# Nanobody variants against a Chitinophagaceae four-helix bundle protein

An isoleucine ringed by lysines is the most distinctive residue of the site on this target, a four-helix bundle protein from Chitinophagaceae. In the starting design, aromatic side chains of a 114-residue nanobody gather around it. All structures and changes in binding described here are computational predictions, and none has been confirmed by measurement.

Target sequence: MKEIIRLEDLEIYQLALEIGDYVWNIVIRWDYLAKRTIGSQFIEAVDSIAANISEGYGRYFFKDRKQFCYYSRGSLMETKTWSAKAHNRQLITKEEFDLLSQKLKILHYKLNTYIKALKDNTGS

Starting nanobody: QVQLQESGGGLVQAGGSLRLSCAASGSIFRKSFLGWYRQAPGKQREFVAISYRDYTDEAGSVKGRFTISRDNAKNTVYLQMNSLEPEDTAVYYCNVNRGARNYWGQGTQVTVSA

In silico complex, binder last:
């Protein structure tokens, strides 16, 4: 019997949640205007990374699982945009921007690897 | 509270090698982002290398010359620095990050003479 990996033990999900927490703890310190504008968009994008992974994980068909991984990757790319905007508006430091950029690069790599494994399991 | 202890810096001739070490106290190391950053005089601190679980990457300016590695049993991260150039002269900082928990070492000076 093959063991089923629980969602909470899936590495890409854990990393997506970690990145969400990282961004949350930055944004909560911003002033009201920044929170209401760029902050809300930033949090929505970053939290959607994990949300899309989890929705795909609940799907019966591997095609659907893969499609939600693509949505997650889309949210990842959107998060890069908000990170750059936040940095350009001096809402995050260079150190924060660099670390977040590396976290997103790692997740992008691991998410692509996960997607590739889904293809192999479907015999494609 | 995580405490970070860097070692291995010093003076070296161009073309030489150094290995930096950063030992961390505490229990969060295995699932943390481990990184090396550097700051040359008059410049902003810049990314050098990162390790997360089985993933590593190095900045383009040092790729092929510097290699990050980790030993989870010893709670230690390393930076192997080969083919050193005078432009690599900087204070090198260890970073350990997990979520909101973000720790920096005091830094170790690396000086590369022509």
């Amino acid at each position: 019997m093959k063991e089923i990996i629980r969602l909470e033990d899936l590495e890409i999900y854990q990393l997506a949640l970690e990145i969400g927490d990282y961004v949350w703890n930055i944004v909560i310190r911003w002033d009201y205007l920044a929170k209401r504008t760029i902050g809300s968009q930033f949090i929505e994008a970053v939290d959607s990374i994990a949300a899309n992974i989890s929705e795909g994980y609940g799907r019966y068909f591997f095609k659907d699982r893969k499609q939600f991984c693509y949505y997650s990757r889309g949210s990842l790319m959107e998060t890069k945009t908000w990170s750059a905007k936040a940095h350009n508006r001096q809402l995050i430091t260079k150190e924060e921007f660099d670390l977040l950029s590396q976290k997103l690069k790692i997740l992008h790599y691991k998410l692509n690897t996960y997607i590739k494994a889904l293809k192999d399991n479907t015999g494609s | 509270q995580v405490q970070l202890q860097e070692s291995g810096g010093g003076l070296v001739q161009a073309g030489g090698s150094l290995r930096l070490s950063c030992a961390a106290s505490g229990s969060i190391f295995r699932k943390s982002f481990l990184g090396w950053y550097r700051q040359a005089p008059g410049k902003q601190r810049e990314f050098v290398a990162i390790s997360y679980r089985d993933y590593t990457d190095e900045a383009g300016s040092v790729k092929g010359r510097f290699t990050i590695s980790r030993d989870n049993a010893k709670n230690t991260v390393y930076l192997q620095m080969n083919s050193l150039e005078p432009e690599d002269t900087a204070v090198y900082y260890c970073n350990v990050n997990r979520g909101a928990r973000n720790y920096w070492g005091q830094g170790t000076q690396v000086t590369v003479s022509a």

Residues are numbered sequentially along each chain, not by an antibody scheme. The site is helical, with the isoleucine, I106, lying beside L15 and Y109. The binder meets it with its three CDR loops and part of its framework. Each variant is made from, and compared with, the best design so far, called the template. All mutations are in the binder.

1. The variant Y52W/R53I/G99P alters CDR2 and CDR3. Y52 rests against target L15, I106 and K110, R53 forms a salt bridge with target E11 and a hydrogen bond to Q14, and the G99 backbone hydrogen-bonds to target E18. Once these mutations are adopted, the binder is predicted to bind far more loosely, and the template stands. No reliable complex emerges, so new contacts cannot be assigned. Isoleucine cannot form the salt bridge, proline lacks a backbone NH, and tryptophan needs more room, but these possible causes are not separated.

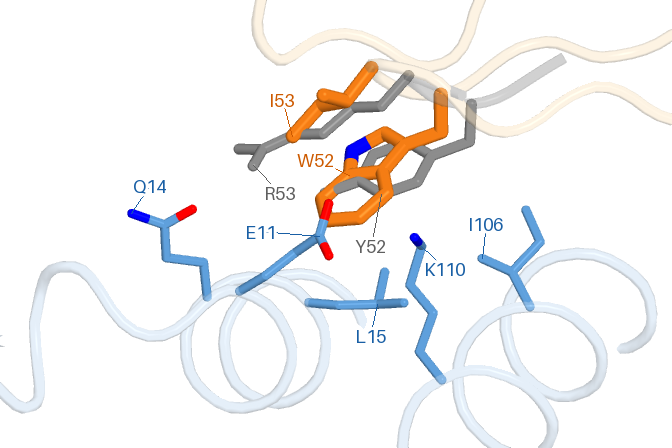
Y52W and R53I near target E11, Q14, L15, I106 and K110, with old side chains in gray, new ones in orange and target residues in blue. Dashes in these pictures mark polar contacts in a single prediction; a bond that most other predictions lack is treated as absent in the text.

2. F33Y/R53Q/D54S includes F33 of CDR1, which lies against target L15, E18, K103 and I106. In CDR2, R53 pairs with target E11, while D54 pairs with target K110 and sits near the like charge of E11. These mutations greatly weaken predicted binding and are discarded. The binder's position on the target becomes uncertain. Losing the charged pairs could account for this, as could adding a hydroxyl to a closely surrounded ring.

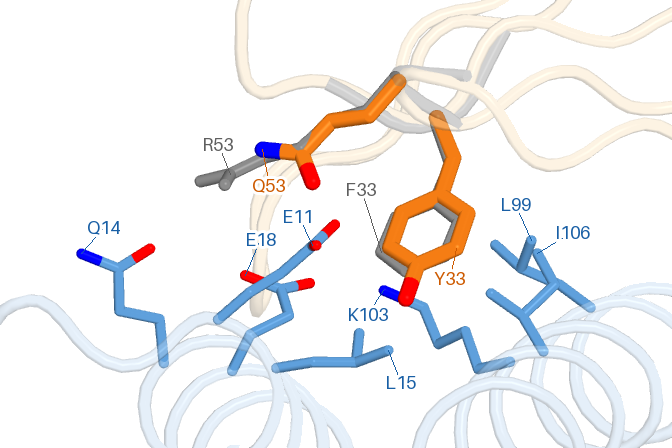
F33Y and R53Q, with the variant laid onto the template's pose, near target E11, Q14, L15, E18, K103 and I106.

3. I50L/D54G/G99F replaces the CDR2 isoleucine touching target Q102, the aspartate paired with target K110, and the glycine whose backbone meets target E18. The combination makes the binder bind much worse in the prediction, so it is not kept. No dependable binding mode is found. A phenyl ring at 99 may crowd the target helix, although the missing aspartate or the differently branched leucine could also be responsible.

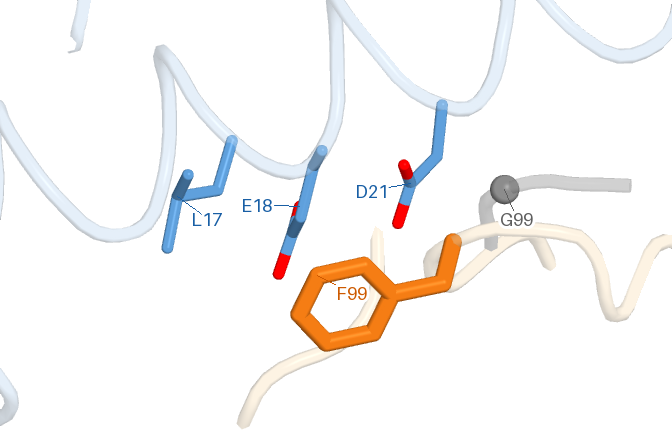
G99F beside target L17, E18 and D21.

4. In R53S/D57S/N97K, the original R53 and D57 of CDR2 form salt bridges with target E11 and K105, respectively. N97 of CDR3 touches target L99 and hydrogen-bonds to K103. After these mutations, the binder shows a large loss in predicted affinity, and the template is unchanged. The complex cannot be modelled with confidence. The serines give up the charge pairing, and the new lysine may be repelled by target K103.

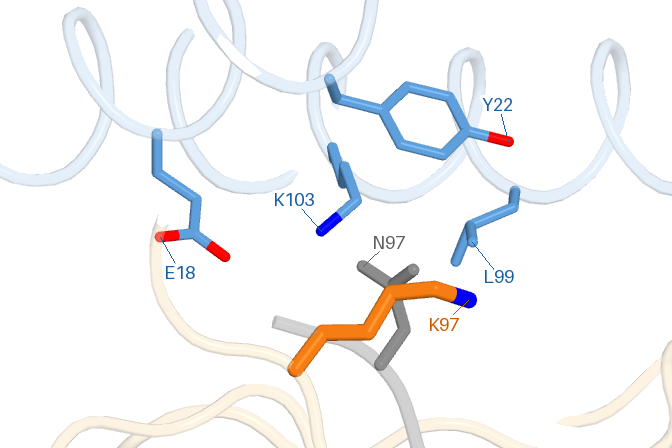
N97K among target E18, Y22, L99 and K103.

5. R53K/N97I/A100T changes the partner of target E11, the asparagine bonded to target K103, and a CDR3 alanine that touches target N25. Following these mutations, the target is expected to be bound far worse than by the template, which is retained. The variant has no well-defined placement. Lysine preserves the charge at 53, so that charge alone does not secure the complex. One plausible cost is that an isoleucine side chain cannot accept a hydrogen bond from K103.

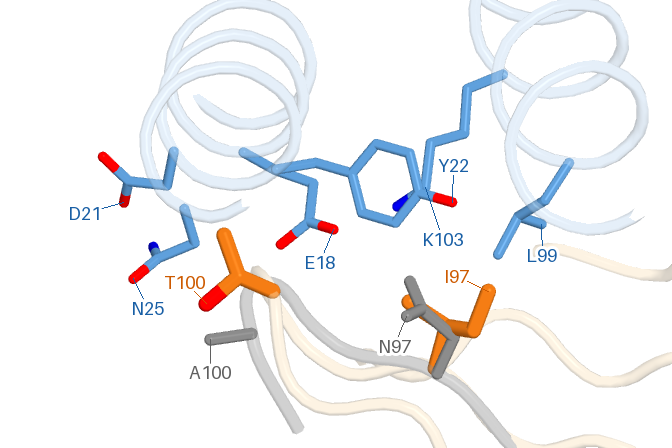
N97I and A100T, with the variant laid onto the template's pose, near target Y22, N25, L99 and K103.

6. F33G/D54N/D57E acts on the ring lying between target L15 and I106 and on the aspartates paired with target K110 and K105. Engineered into the template, these mutations sharply loosen predicted binding and are dropped. No trustworthy arrangement of the two proteins results. Glycine would leave a gap at the center of the interface, which seems the likeliest cause, though the other mutations may contribute.

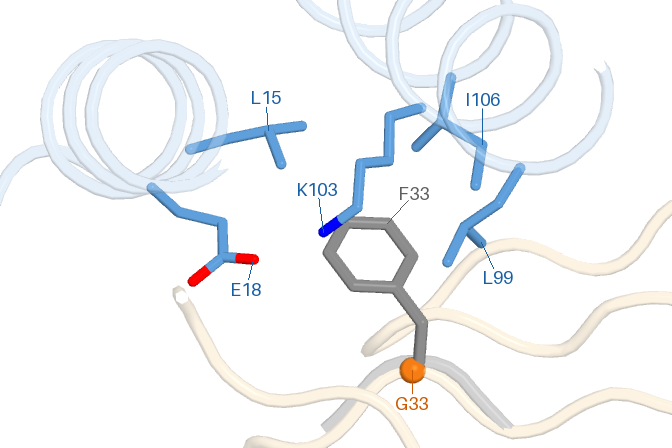
F33G, with the variant laid onto the template's pose, near target L15, E18, K103 and I106.

7. I50L/Y55F/N97H involves I50, against target Q102; Y55 of CDR2, against target I106 and Y109; and N97, against target L99 and K103. With this variant adopted, the binder is predicted to hold the target far more loosely, and the template stays. Its docking is too uncertain for contacts to be read. Each substitution is chemically modest, which suggests that at least one of these positions depends on precise shape or hydrogen-bond geometry.

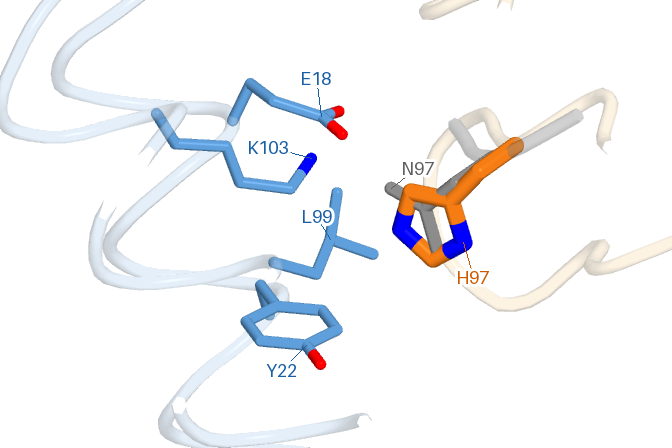
N97H among target E18, Y22, L99 and K103.

8. Y55S changes only the tyrosine that lies on target I106 and Y109. The mutation weakens predicted binding and is not carried forward. S55 still touches I106 but no longer reaches Y109. Elsewhere, binder R45 gains a salt bridge with target E95 and binder D57 packs against target K105, without making up the deficit. A ring at 55 probably helps by covering Y109, which serine is too short to do.

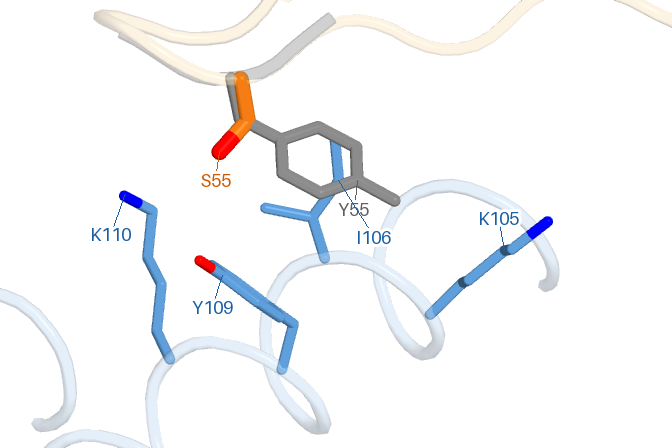
Y55S near target K105, I106, Y109 and K110.

9. D57L replaces the aspartate that forms a salt bridge with target K105. It makes the binder bind worse in the model, and the template is kept. L57 leans against K105 but offers its charged tip no partner. Nonpolar contact appears to be a poor substitute for a polar interaction on this part of the target.

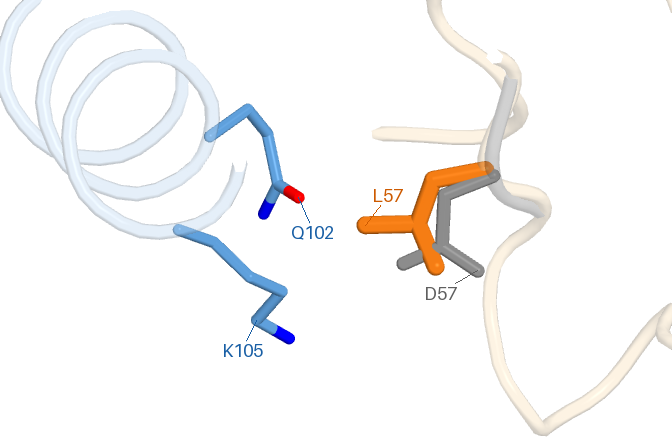
D57L near target Q102 and K105.

10. K31F/D57N/G99T spans all three loops. K31 has no persistent target contact, D57 pairs with target K105, and G99 bonds to target E18 through its backbone. After these mutations, the binder shows a gain in predicted affinity and becomes the template. F31 likewise makes no lasting contact here. N57 exchanges the salt bridge for a hydrogen bond to target Q102, while T99 keeps the backbone bond and adds packing against target E18 and D21. Position 57 thus appears able to do without a charge if it remains polar, but this variant alone cannot show which mutation brings the gain.

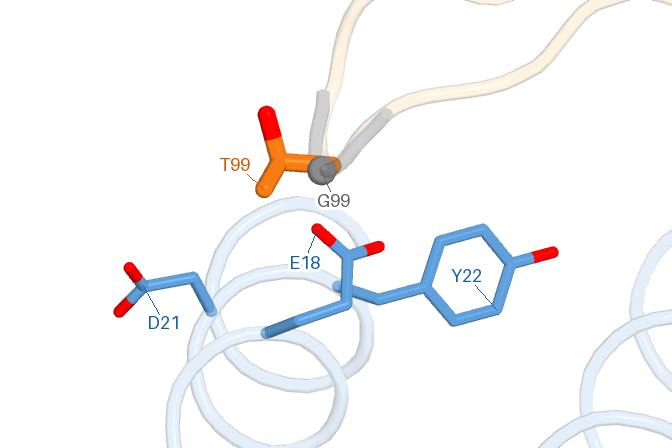
G99T beside target E18, D21 and Y22.

11. F33V/D54N/T99I alters the ring against target L15, E18, K103 and I106, the partner of target K110, and the threonine on target E18 and D21. Following these mutations, the target is predicted to be bound much worse, so the template stands. The model settles on no credible complex. Valine may be too small to fill the space of F33, asparagine cannot form the salt bridge, and isoleucine may suit its acidic neighbors poorly.

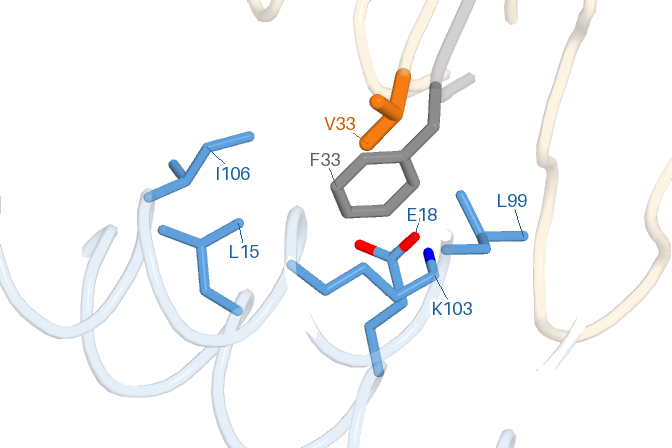
F33V near target L15, E18, K103 and I106.

12. F33Y/I50L/Y55W changes F33 and Y55, which both touch target I106, and I50, which touches target Q102. Introduced into the template, these mutations greatly loosen modelled binding and are set aside. No firm binding geometry is obtained. F33Y and I50L have each appeared in other variants with this result, suggesting a close fit with little spare room, but neither is tested alone and the larger W55 may also interfere.

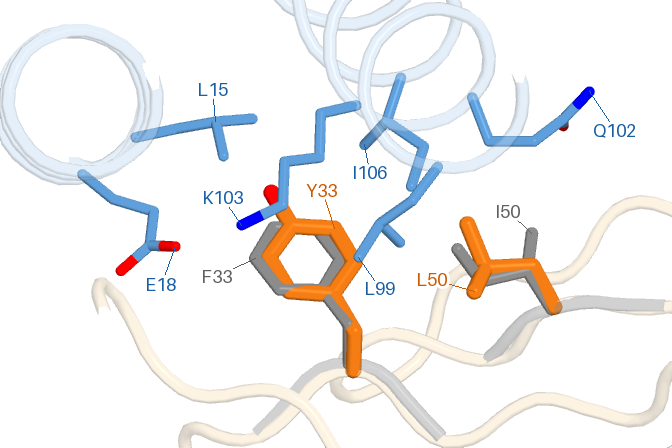
F33Y and I50L, with the variant laid onto the template's pose, near target L15, E18, Q102, K103 and I106.

13. T99G restores the original glycine in place of the threonine that packs on target E18 and D21. Once it is adopted, the binder is expected to bind about as before, and the template keeps T99. Glycine loses the packing but retains the backbone hydrogen bond to E18. The threonine side chain therefore seems to add little, and the gain in variant 10 more likely comes from K31F, D57N or both.

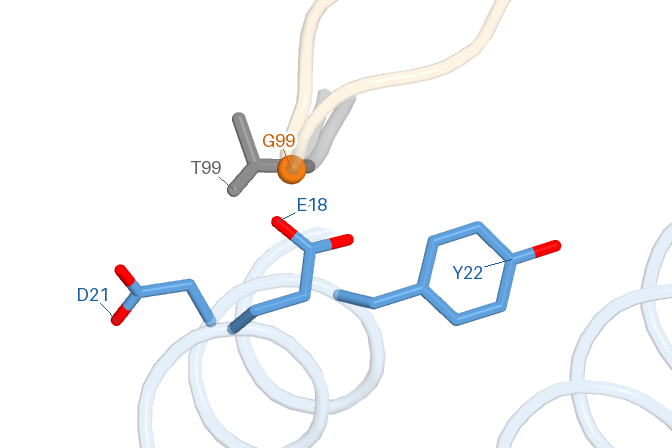
T99G beside target E18, D21 and Y22.

14. Y52F/T99A/R101D changes Y52, which in this template touches target L15 and I106; T99, on target E18 and D21; and R101 of CDR3, which has no stable contact. These mutations strengthen predicted binding, and the variant becomes the template. F52 touches target K110 as well as L15 and I106. A99 keeps the backbone bond and packing with E18, while D101 stays out of steady contact. Binder R53 loses its hydrogen bond to target Q14, and binder D54 is no longer close to the like charge of target E11. Better seating of the ring, reduced repulsion or the binder's lower net charge could each contribute.

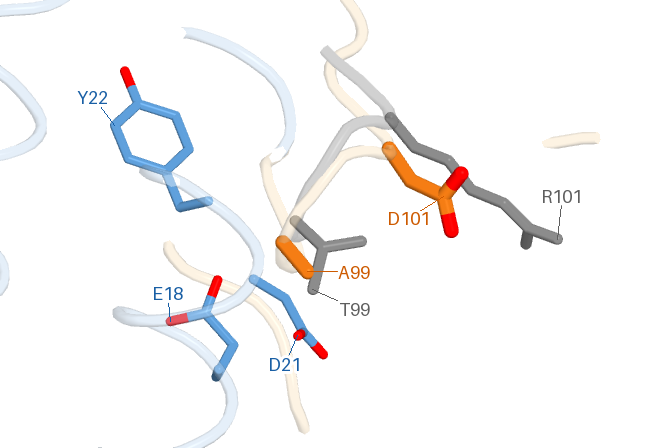
T99A and R101D, shown with target E18, D21 and Y22.

15. R30S replaces a CDR1 arginine that makes no sustained contact with the target. It makes the binder bind better in the prediction and is carried into the template. S30 does not engage the target either, and the only contact change is that binder A99 stops packing on target E18. The contacts do not explain the gain; an indirect effect of charge or loop conformation is possible.

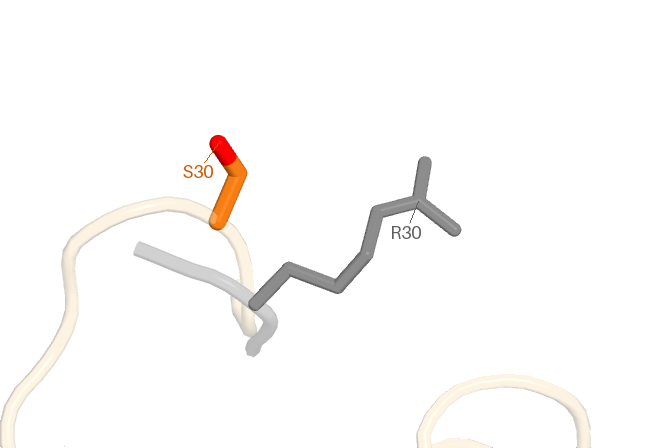
R30S, with no target residue close enough to be drawn.

16. In F52I/N57S/N95L, F52 lies on target L15, I106 and K110, N57 hydrogen-bonds to target Q102, and N95 of CDR3 only grazes target L99. After these mutations, the binder shows a large drop in computed affinity, and the template is retained. S57 hydrogen-bonds to both Q102 and K105, and L95 packs on L99. However, I52 reaches only I106, and binder F33 also loses its hold on L15. Uncovering L15 is a plausible cause, although F52I is not isolated.

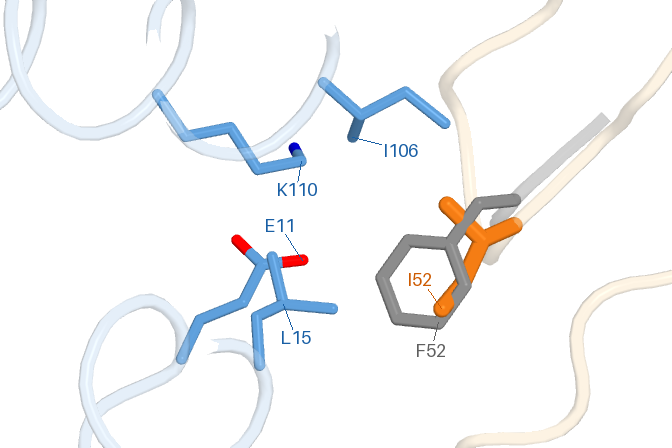
F52I near target E11, L15, I106 and K110.

17. Y55H replaces the tyrosine resting on target I106 and Y109. Following this mutation, the target is predicted to be bound about as well as by the template, which keeps Y55. H55 maintains contact with both residues. Together with Y55S, this suggests that a flat ring able to reach Y109 matters more than the tyrosine hydroxyl.

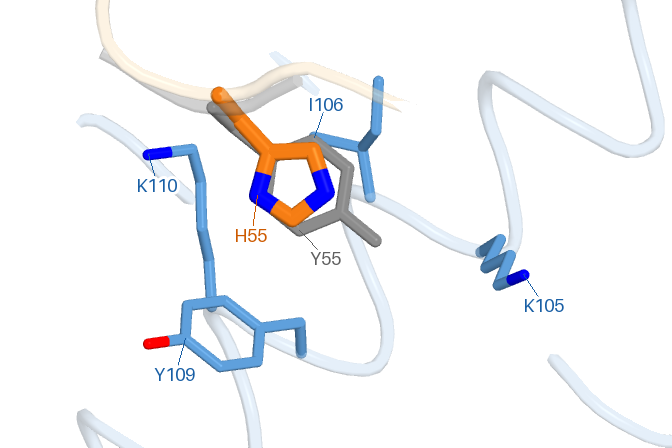
Y55H near target K105, I106, Y109 and K110.

The best design overall is variant 15, which differs from the start by R30S/K31F/Y52F/D57N/G99A/R101D. It is predicted to bind far better than the starting nanobody, with a confidently modelled interface. In this complex, binder F31 packs against target Q14 and L15, a contact not seen consistently when it was introduced.

Final nanobody: QVQLQESGGGLVQAGGSLRLSCAASGSIFSFSFLGWYRQAPGKQREFVAISFRDYTNEAGSVKGRFTISRDNAKNTVYLQMNSLEPEDTAVYYCNVNRAADNYWGQGTQVTVSA

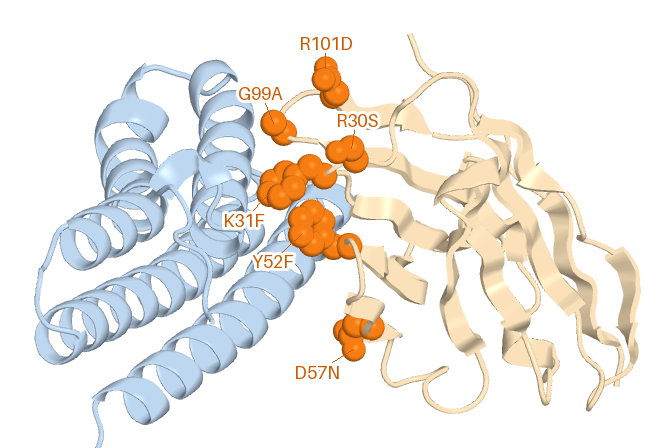
The whole final complex, with the target in pale blue, the binder in pale orange and side chains that differ from the start as orange spheres.

For this target, the predictions favor aromatic cover over L15, I106 and Y109. Binder F33 and F52 span L15 and I106, F31 adjoins L15, and tyrosine or histidine at 55 reaches Y109. Around this core, they favor a polar residue at binder position 57, near target Q102 and K105, and a small one at 99 whose backbone can bond to target E18. The best design also retains binder R53 and D54 opposite target E11 and K110, N97 opposite target K103, and I50 and framework F47 against target Q102. Every variant altering 33, 50, 53, 54 or 97 is predicted to bind far worse, though always with other mutations present, so keeping them is prudent rather than individually proven.

The predictions disfavor serine at 55 and leucine at 57 and, less certainly, shrinking or enlarging the rings at 33 and 52 or placing proline or a bulky residue at 99. Each predicted gain includes the loss of a positive side chain without steady target contact, at 30, 31 or 101, although only R30S shows that benefit on its own.